Interviewer: The target is a MarR family transcriptional regulator from Methanobrevibacter, possibly one domain of it, and the starting binder is an 80-residue minibinder. Structures and binding outcomes alike are computed from models of the two chains together, not measured.
Target sequence: MKIKPTEDEIWGNIGYIKISQSRYKTLKCLSSENLMPTEISKKTRLTPAQVSVALKDMKKKRIVRCMNEEAAKGRIYQCTDLGLRIIETLDETGFNPKD
Starting binder sequence: NLKGYSKKERKEIEKEARKEHEKRLTKQAYEEFKRQVPNGNRKDAVAFFKILFKILDEEPDLEPDKLIKKALKIYFKEQQ
How does the starting design sit?

Designer: It lays two helices on helical parts of the target. Helix 1 runs along the target's Glu7 to Ile19: Glu22 and Lys23 rest on Ile19, Thr26 on Ile14 and Gly15, and Tyr30 on Glu7, Asp8 and Trp11, while Lys34 forms a salt bridge with Asp8. On helix 2, Arg42 pairs with the target's Glu7 and Glu92, Ala45 and Val46 cover Trp11, and Phe49 and Phe53 reach Ile14 and Thr93.

Interviewer: Trial 1 puts phenylalanine in place of Tyr30, glutamine in place of Phe49, glutamate in place of Lys50 and isoleucine in place of Leu56. What happens?

Designer: Computed binding goes down, so the starting design remains the current lead. Phe49 covers the target's Trp11, Ile14 and Thr93, and Lys50 also touches Thr93; the model finds no reliable placement for the variant. Polar glutamine probably suits that greasy patch poorly, but four replacements arrive together and none can be singled out.

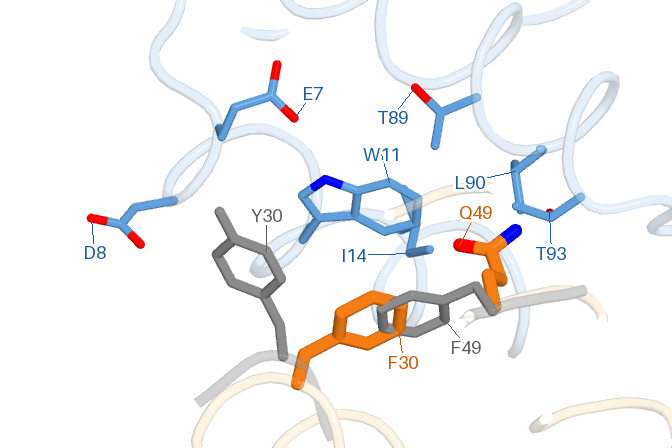
Phenylalanine in place of Tyr30 and glutamine in place of Phe49, old side chains gray and new ones orange, laid onto the earlier pose beside the target's Glu7, Asp8, Trp11, Ile14, Thr89, Leu90 and Thr93 in blue. Dashes in these pictures mark polar contacts in a single prediction; the discussion ignores those that don't recur across predictions.

Interviewer: Trial 2 returns to the current lead, with tyrosine in place of Lys19, serine in place of Lys27, leucine in place of Tyr30 and lysine in place of Arg42.

Designer: This variant ranks lower and is dropped. Arg42 has salt bridges to the target's Glu7 and Glu92 and a hydrogen bond to Thr89, and Tyr30 lies on Trp11. The variant has no dependable modelled pose, so its new contacts can't be read. Lysine keeps the positive charge, so charge alone doesn't explain the result, and the four replacements can't be separated.

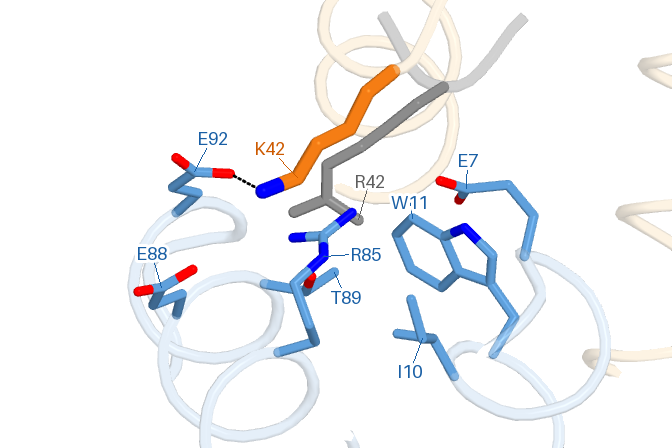
Lysine in place of Arg42, with the target's Glu7, Ile10, Trp11, Arg85, Glu88, Thr89 and Glu92.

Interviewer: In trial 3, serine goes in place of Thr26, glutamate in place of Lys43, leucine in place of Ala45 and methionine in place of Leu62.

Designer: Predicted affinity is essentially unchanged, and the current lead stays. Ser26 keeps the hydrogen bond to the backbone of the target's Gly15 and adds one to the backbone of Trp11. Leu45 still covers Trp11, as Ala45 does, and Tyr30 gains a hydrogen bond to Asp8. Positions 43 and 62, the latter in a loop, have no steady contact before or after. The extra bonds bring no visible gain.

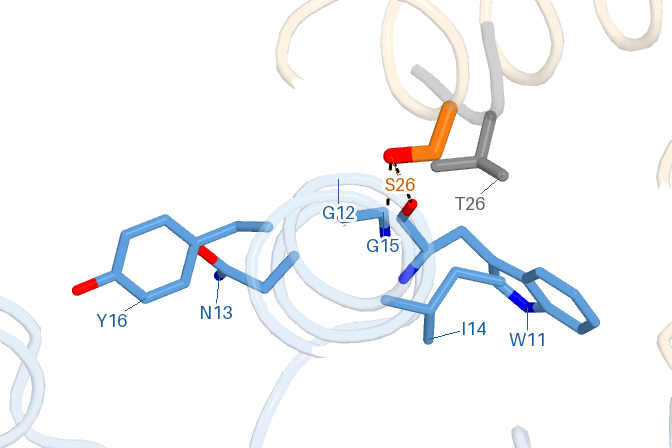
Serine in place of Thr26, with the target's Trp11, Gly12, Asn13, Ile14, Gly15 and Tyr16.

Interviewer: Trial 4 has isoleucine in place of Arg42 and valine in place of Phe53.

Designer: The pair is predicted to impair binding, and neither is kept. Arg42 holds the target's acids Glu7 and Glu92, while Phe53 rests on Ile14, Lys18 and Thr93. The variant's interface isn't reliably modelled. Isoleucine has no charge or polar group to offer those acids, a likely part of the loss, though valine's share is unknown.

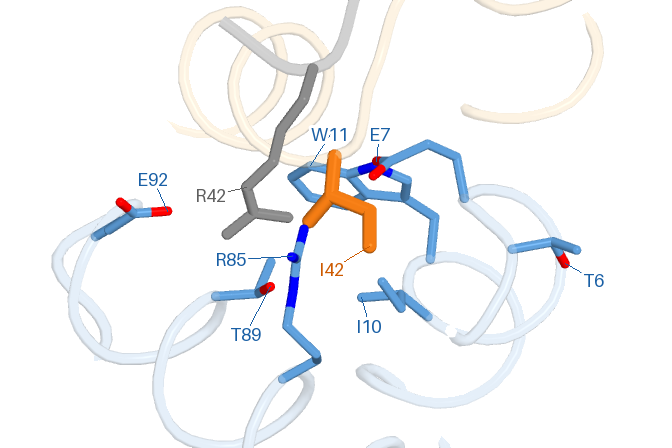
Isoleucine in place of Arg42, laid onto the earlier pose, with the target's Thr6, Glu7, Ile10, Trp11, Arg85, Thr89 and Glu92.

Interviewer: Trial 5 tries tyrosine in place of Glu22 and leucine in place of Phe49.

Designer: Computed binding holds level, so the lead is unchanged. Leu49 touches the same Trp11, Ile14 and Thr93 on the target as Phe49, which suggests that an aromatic ring isn't essential there. Tyr22 only grazes Gly15 and Ile19, where Glu22 sits more firmly on Ile19.

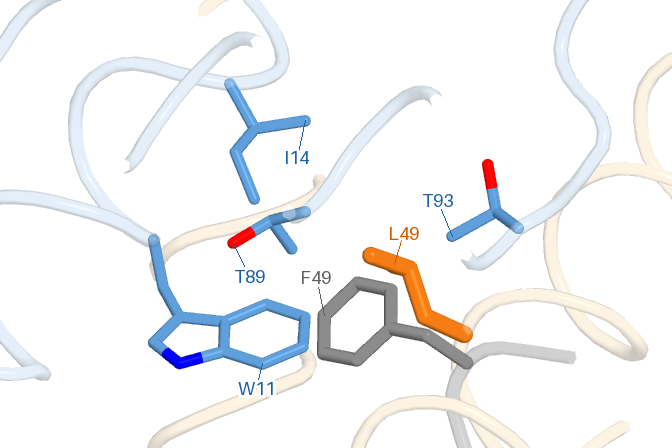
Leucine in place of Phe49, with the target's Trp11, Ile14, Thr89 and Thr93.

Interviewer: Trial 6 brings methionine in place of Ala45 and asparagine in place of Asp57.

Designer: The variant ranks higher and becomes the current lead, carrying Met45 and Asn57. Met45 covers the target's Trp11 as Ala45 did, and position 57 has no steady contact either way. Elsewhere, Tyr30 gains hydrogen bonds to Asp8, side chain and backbone, but loses its contact with Glu7, and Thr26 lets go of Ile14. Methionine's longer, oily chain may suit Trp11 better, though the two replacements aren't separated.

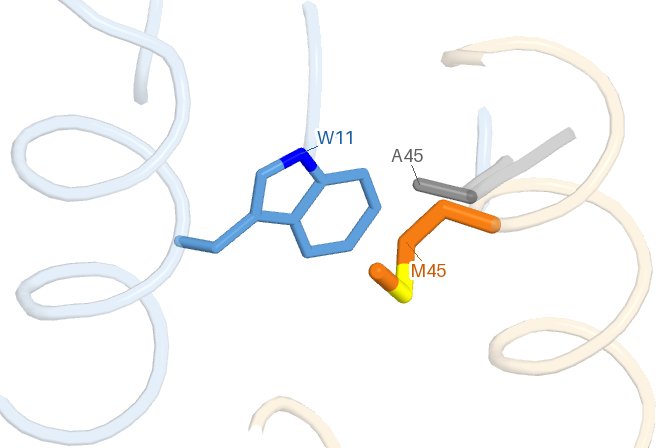
Methionine in place of Ala45, with the target's Trp11.

Interviewer: Trial 7 is a single replacement on that lead: histidine in place of Arg42.

Designer: It is predicted to bind more tightly, and His42 joins the current lead. The salt bridges to the target's Glu7 and Glu92 give way to hydrogen bonds with the same two residues, and His42 also rests on Trp11 and Thr89. Phe49 loses its contact with Ile14. Histidine probably helps by staying polar toward the acids while carrying less positive charge near the target's Arg85.

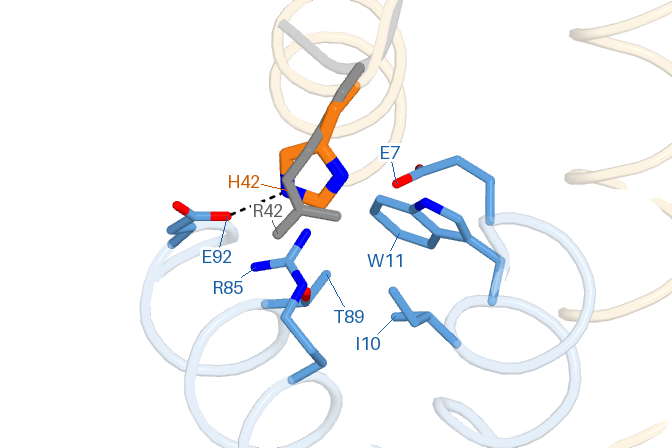
Histidine in place of Arg42, with the target's Glu7, Ile10, Trp11, Arg85, Thr89 and Glu92.

Interviewer: Trial 8 places phenylalanine in place of Lys23.

Designer: Predicted affinity barely moves, and Lys23 stays. Lysine lies on the target's Tyr16 and Ile19; phenylalanine covers both and adds Gly15. The contacts don't show why the extra coverage earns nothing.

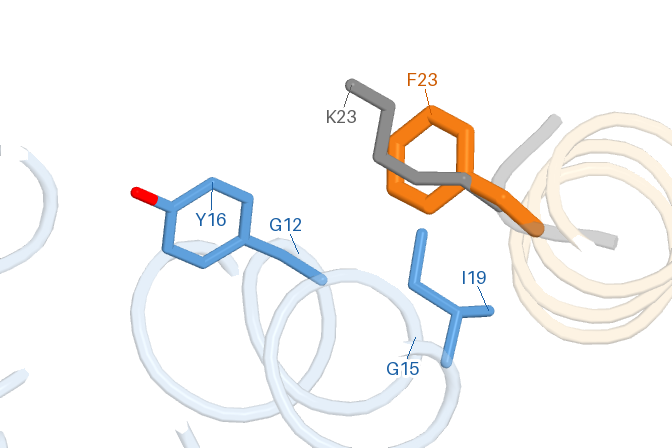
Phenylalanine in place of Lys23, with the target's Gly12, Gly15, Tyr16 and Ile19.

Interviewer: Trial 9 combines phenylalanine in place of Tyr30 with tyrosine in place of Phe53.

Designer: Computed binding drops sharply, and the lead stands. Phe30 still lies on the target's Asp8 and Trp11 and touches Glu7, but both hydrogen bonds to Asp8 are gone. Tyr53 keeps only Lys18, where Phe53 also covers Ile14 and Thr93. Met45 gains Glu7, while His42 loses Trp11. Losing polar bonds at one site and oily contact at the other plausibly adds up, but this trial can't apportion the damage.

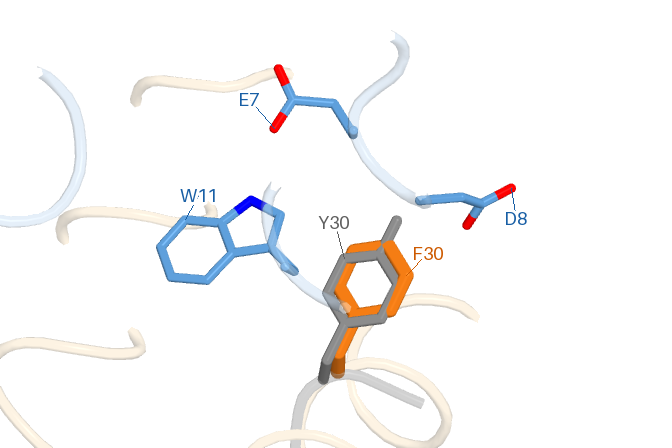
Phenylalanine in place of Tyr30, with the target's Glu7, Asp8 and Trp11.

Interviewer: In trial 10, glutamate alone goes in place of Lys50.

Designer: It is predicted to bind far more weakly and is rejected. Lys50 rests on the target's Thr93; with Glu50, the model no longer gives a trustworthy pose. A likely reason is charge: the new acid faces a part of the target that already carries Glu92.

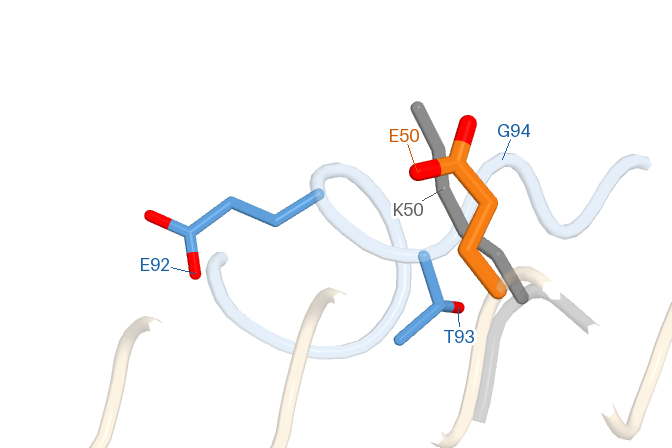
Glutamate in place of Lys50, with the target's Glu92, Thr93 and Gly94.

Interviewer: Trial 11 tests phenylalanine in place of Tyr30 by itself.

Designer: This one ranks lower, so Tyr30 stays. Phe30 keeps the contacts with the target's Asp8 and Trp11 but has no hydroxyl, and the hydrogen bonds to Asp8 disappear; that is the likeliest cost. Lys23 also loses Tyr16. Since trial 9 starts from the same lead and falls further, its Tyr53 appears to do harm of its own.

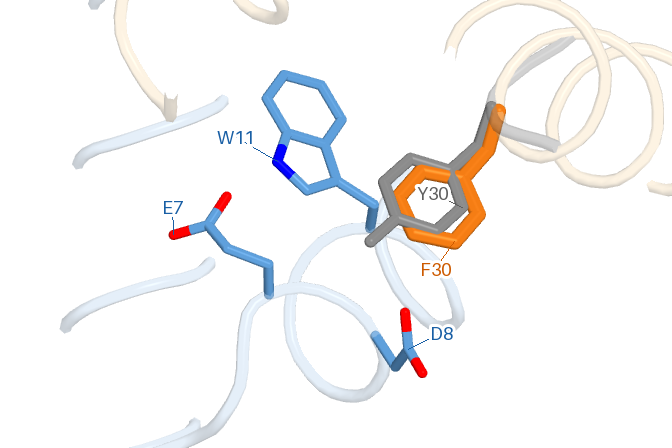
Phenylalanine in place of Tyr30 as a lone replacement, with the target's Glu7, Asp8 and Trp11.

Interviewer: Trial 12 sets valine in place of His42.

Designer: Predicted affinity is much lower, and His42 remains. It hydrogen-bonds to the target's Glu7 and Glu92 and rests on Trp11 and Thr89. Valine can't make those bonds, which probably matters most, and the variant's pose is too uncertain to read.

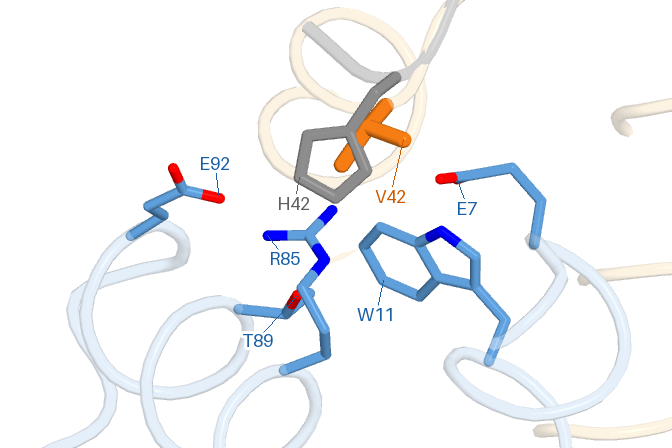
Valine in place of His42, laid onto the earlier pose, with the target's Glu7, Trp11, Arg85, Thr89 and Glu92.

Interviewer: Trial 13 pairs isoleucine in place of Lys34 with tyrosine in place of Phe53.

Designer: The pair is predicted to impair binding severely, and the lead doesn't change. Lys34 has a salt bridge with the target's Asp8, which uncharged isoleucine can't form. Phe53 covers Ile14, Lys18 and Thr93. No dependable pose emerges, and the two effects can't be divided.

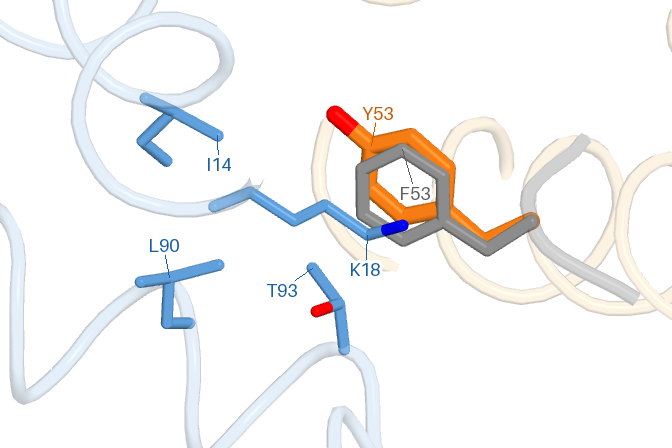
Tyrosine in place of Phe53, with the target's Ile14, Lys18, Leu90 and Thr93.

Interviewer: Trial 14 goes back to helix 1, with leucine in place of Lys23.

Designer: Computed binding goes up by a large margin, and Leu23 enters the current lead. It lies on the target's Gly15, Tyr16 and Ile19, where lysine reaches only the last two. An oily side chain plausibly suits this patch, yet phenylalanine touches the same three residues without gaining, so the contacts alone don't explain leucine's advantage.

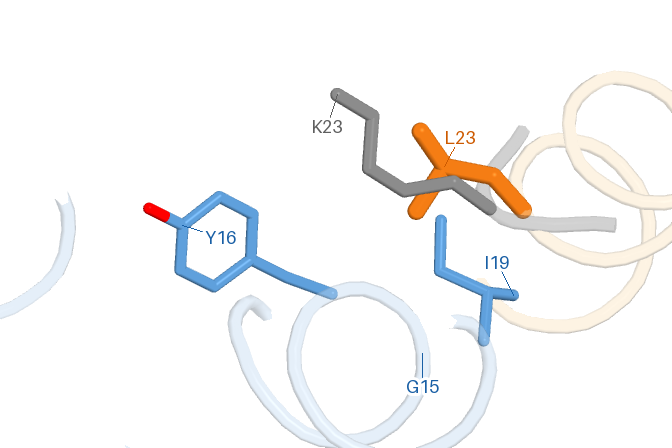
Leucine in place of Lys23, with the target's Gly15, Tyr16 and Ile19.

Interviewer: Trial 15 makes four replacements: leucine in place of Glu14, isoleucine in place of Thr26, methionine in place of Phe49 and alanine in place of Lys50.

Designer: The set is predicted to improve binding, and all four are carried forward. Met49 stays on the target's Trp11 but gives up Thr93, which Ala50 still touches. Ile26 only brushes Ile14, Gly15 and Lys18, and position 14 has no steady contact. Nothing in these contacts clearly accounts for the gain, and no single replacement can claim it.

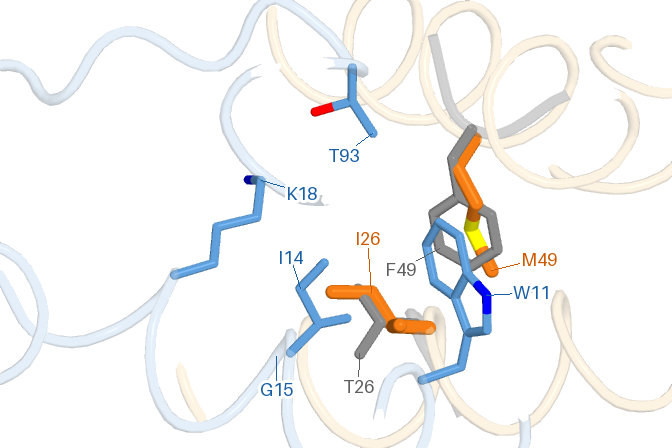
Methionine in place of Phe49 and isoleucine in place of Thr26, with the target's Trp11, Ile14, Gly15, Lys18 and Thr93.

Interviewer: Trial 16 uses glutamine in place of Glu22.

Designer: It ranks lower, and Glu22 stays. Glutamine still rests on the target's Ile19, but the salt bridge to Lys18 becomes a hydrogen bond. Losing the negative charge opposite that lysine is the probable cause.

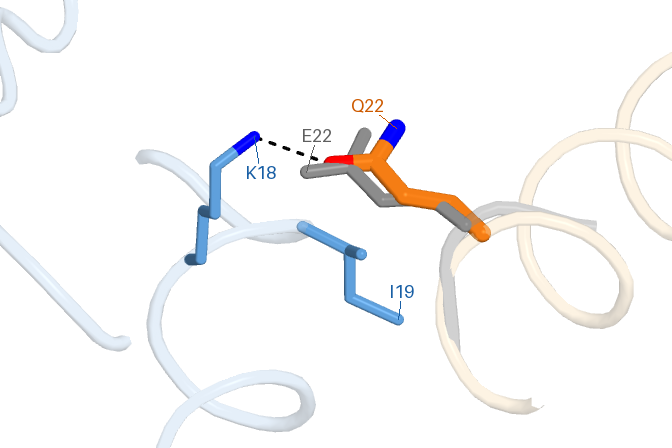
Glutamine in place of Glu22, with the target's Lys18 and Ile19.

Interviewer: And trial 17, asparagine in place of Lys27?

Designer: Predicted affinity stays about the same, so Lys27 is retained. Lysine only skims the target's Gly12, and asparagine skims Gly12 and Trp11; so light a contact probably has little to give or lose.

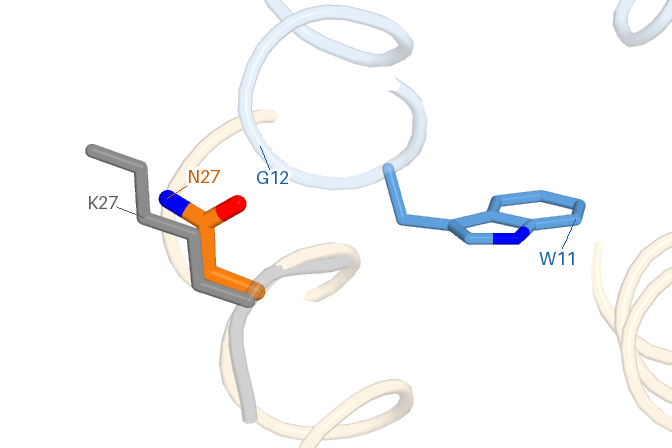
Asparagine in place of Lys27, with the target's Trp11 and Gly12.

Interviewer: Which design stands at the end?

Designer: The lead from trial 15 is the overall best, and it ranks far higher than the starting design.
Final binder sequence: NLKGYSKKERKEILKEARKEHELRLIKQAYEEFKRQVPNGNHKDMVAFMAILFKILNEEPDLEPDKLIKKALKIYFKEQQ

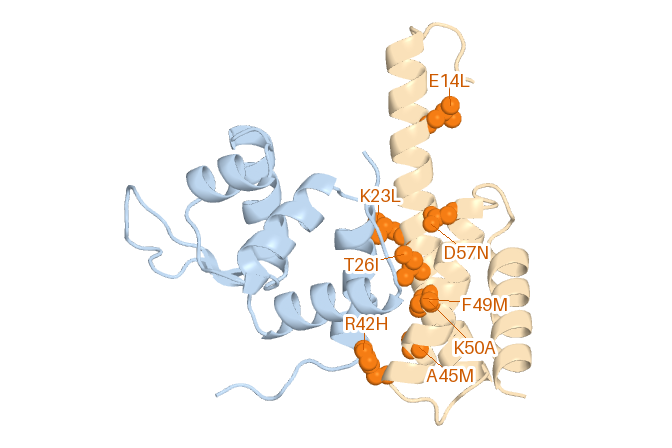
The whole final complex, target pale blue and binder pale orange, with the side chains that differ from the start as orange spheres.

Interviewer: What does this target want from a binder?

Designer: The predictions favor an oily core edged with well-matched polar groups. On helix 1, leucine at 23 is the clearest gain, against the target's Gly15 and Ile19. Tyrosine at 30 is worth keeping for its hydrogen bonds to Asp8, and glutamate at 22 for its charge opposite Lys18. Lysine at 34 pairs with Asp8, though its only replacement is tested alongside another.

On helix 2, position 42 needs a polar side chain that can serve Glu7 and Glu92: histidine ranks above arginine, and valine fares badly. Methionine at 45 and 49 suits Trp11, but both arrive in combinations, so their own share is unproven. Phenylalanine at 53 looks better than tyrosine. At 50, glutamate is the thing to avoid; alanine is tolerated within a winning set. Whether any of these designs really binds is still unknown.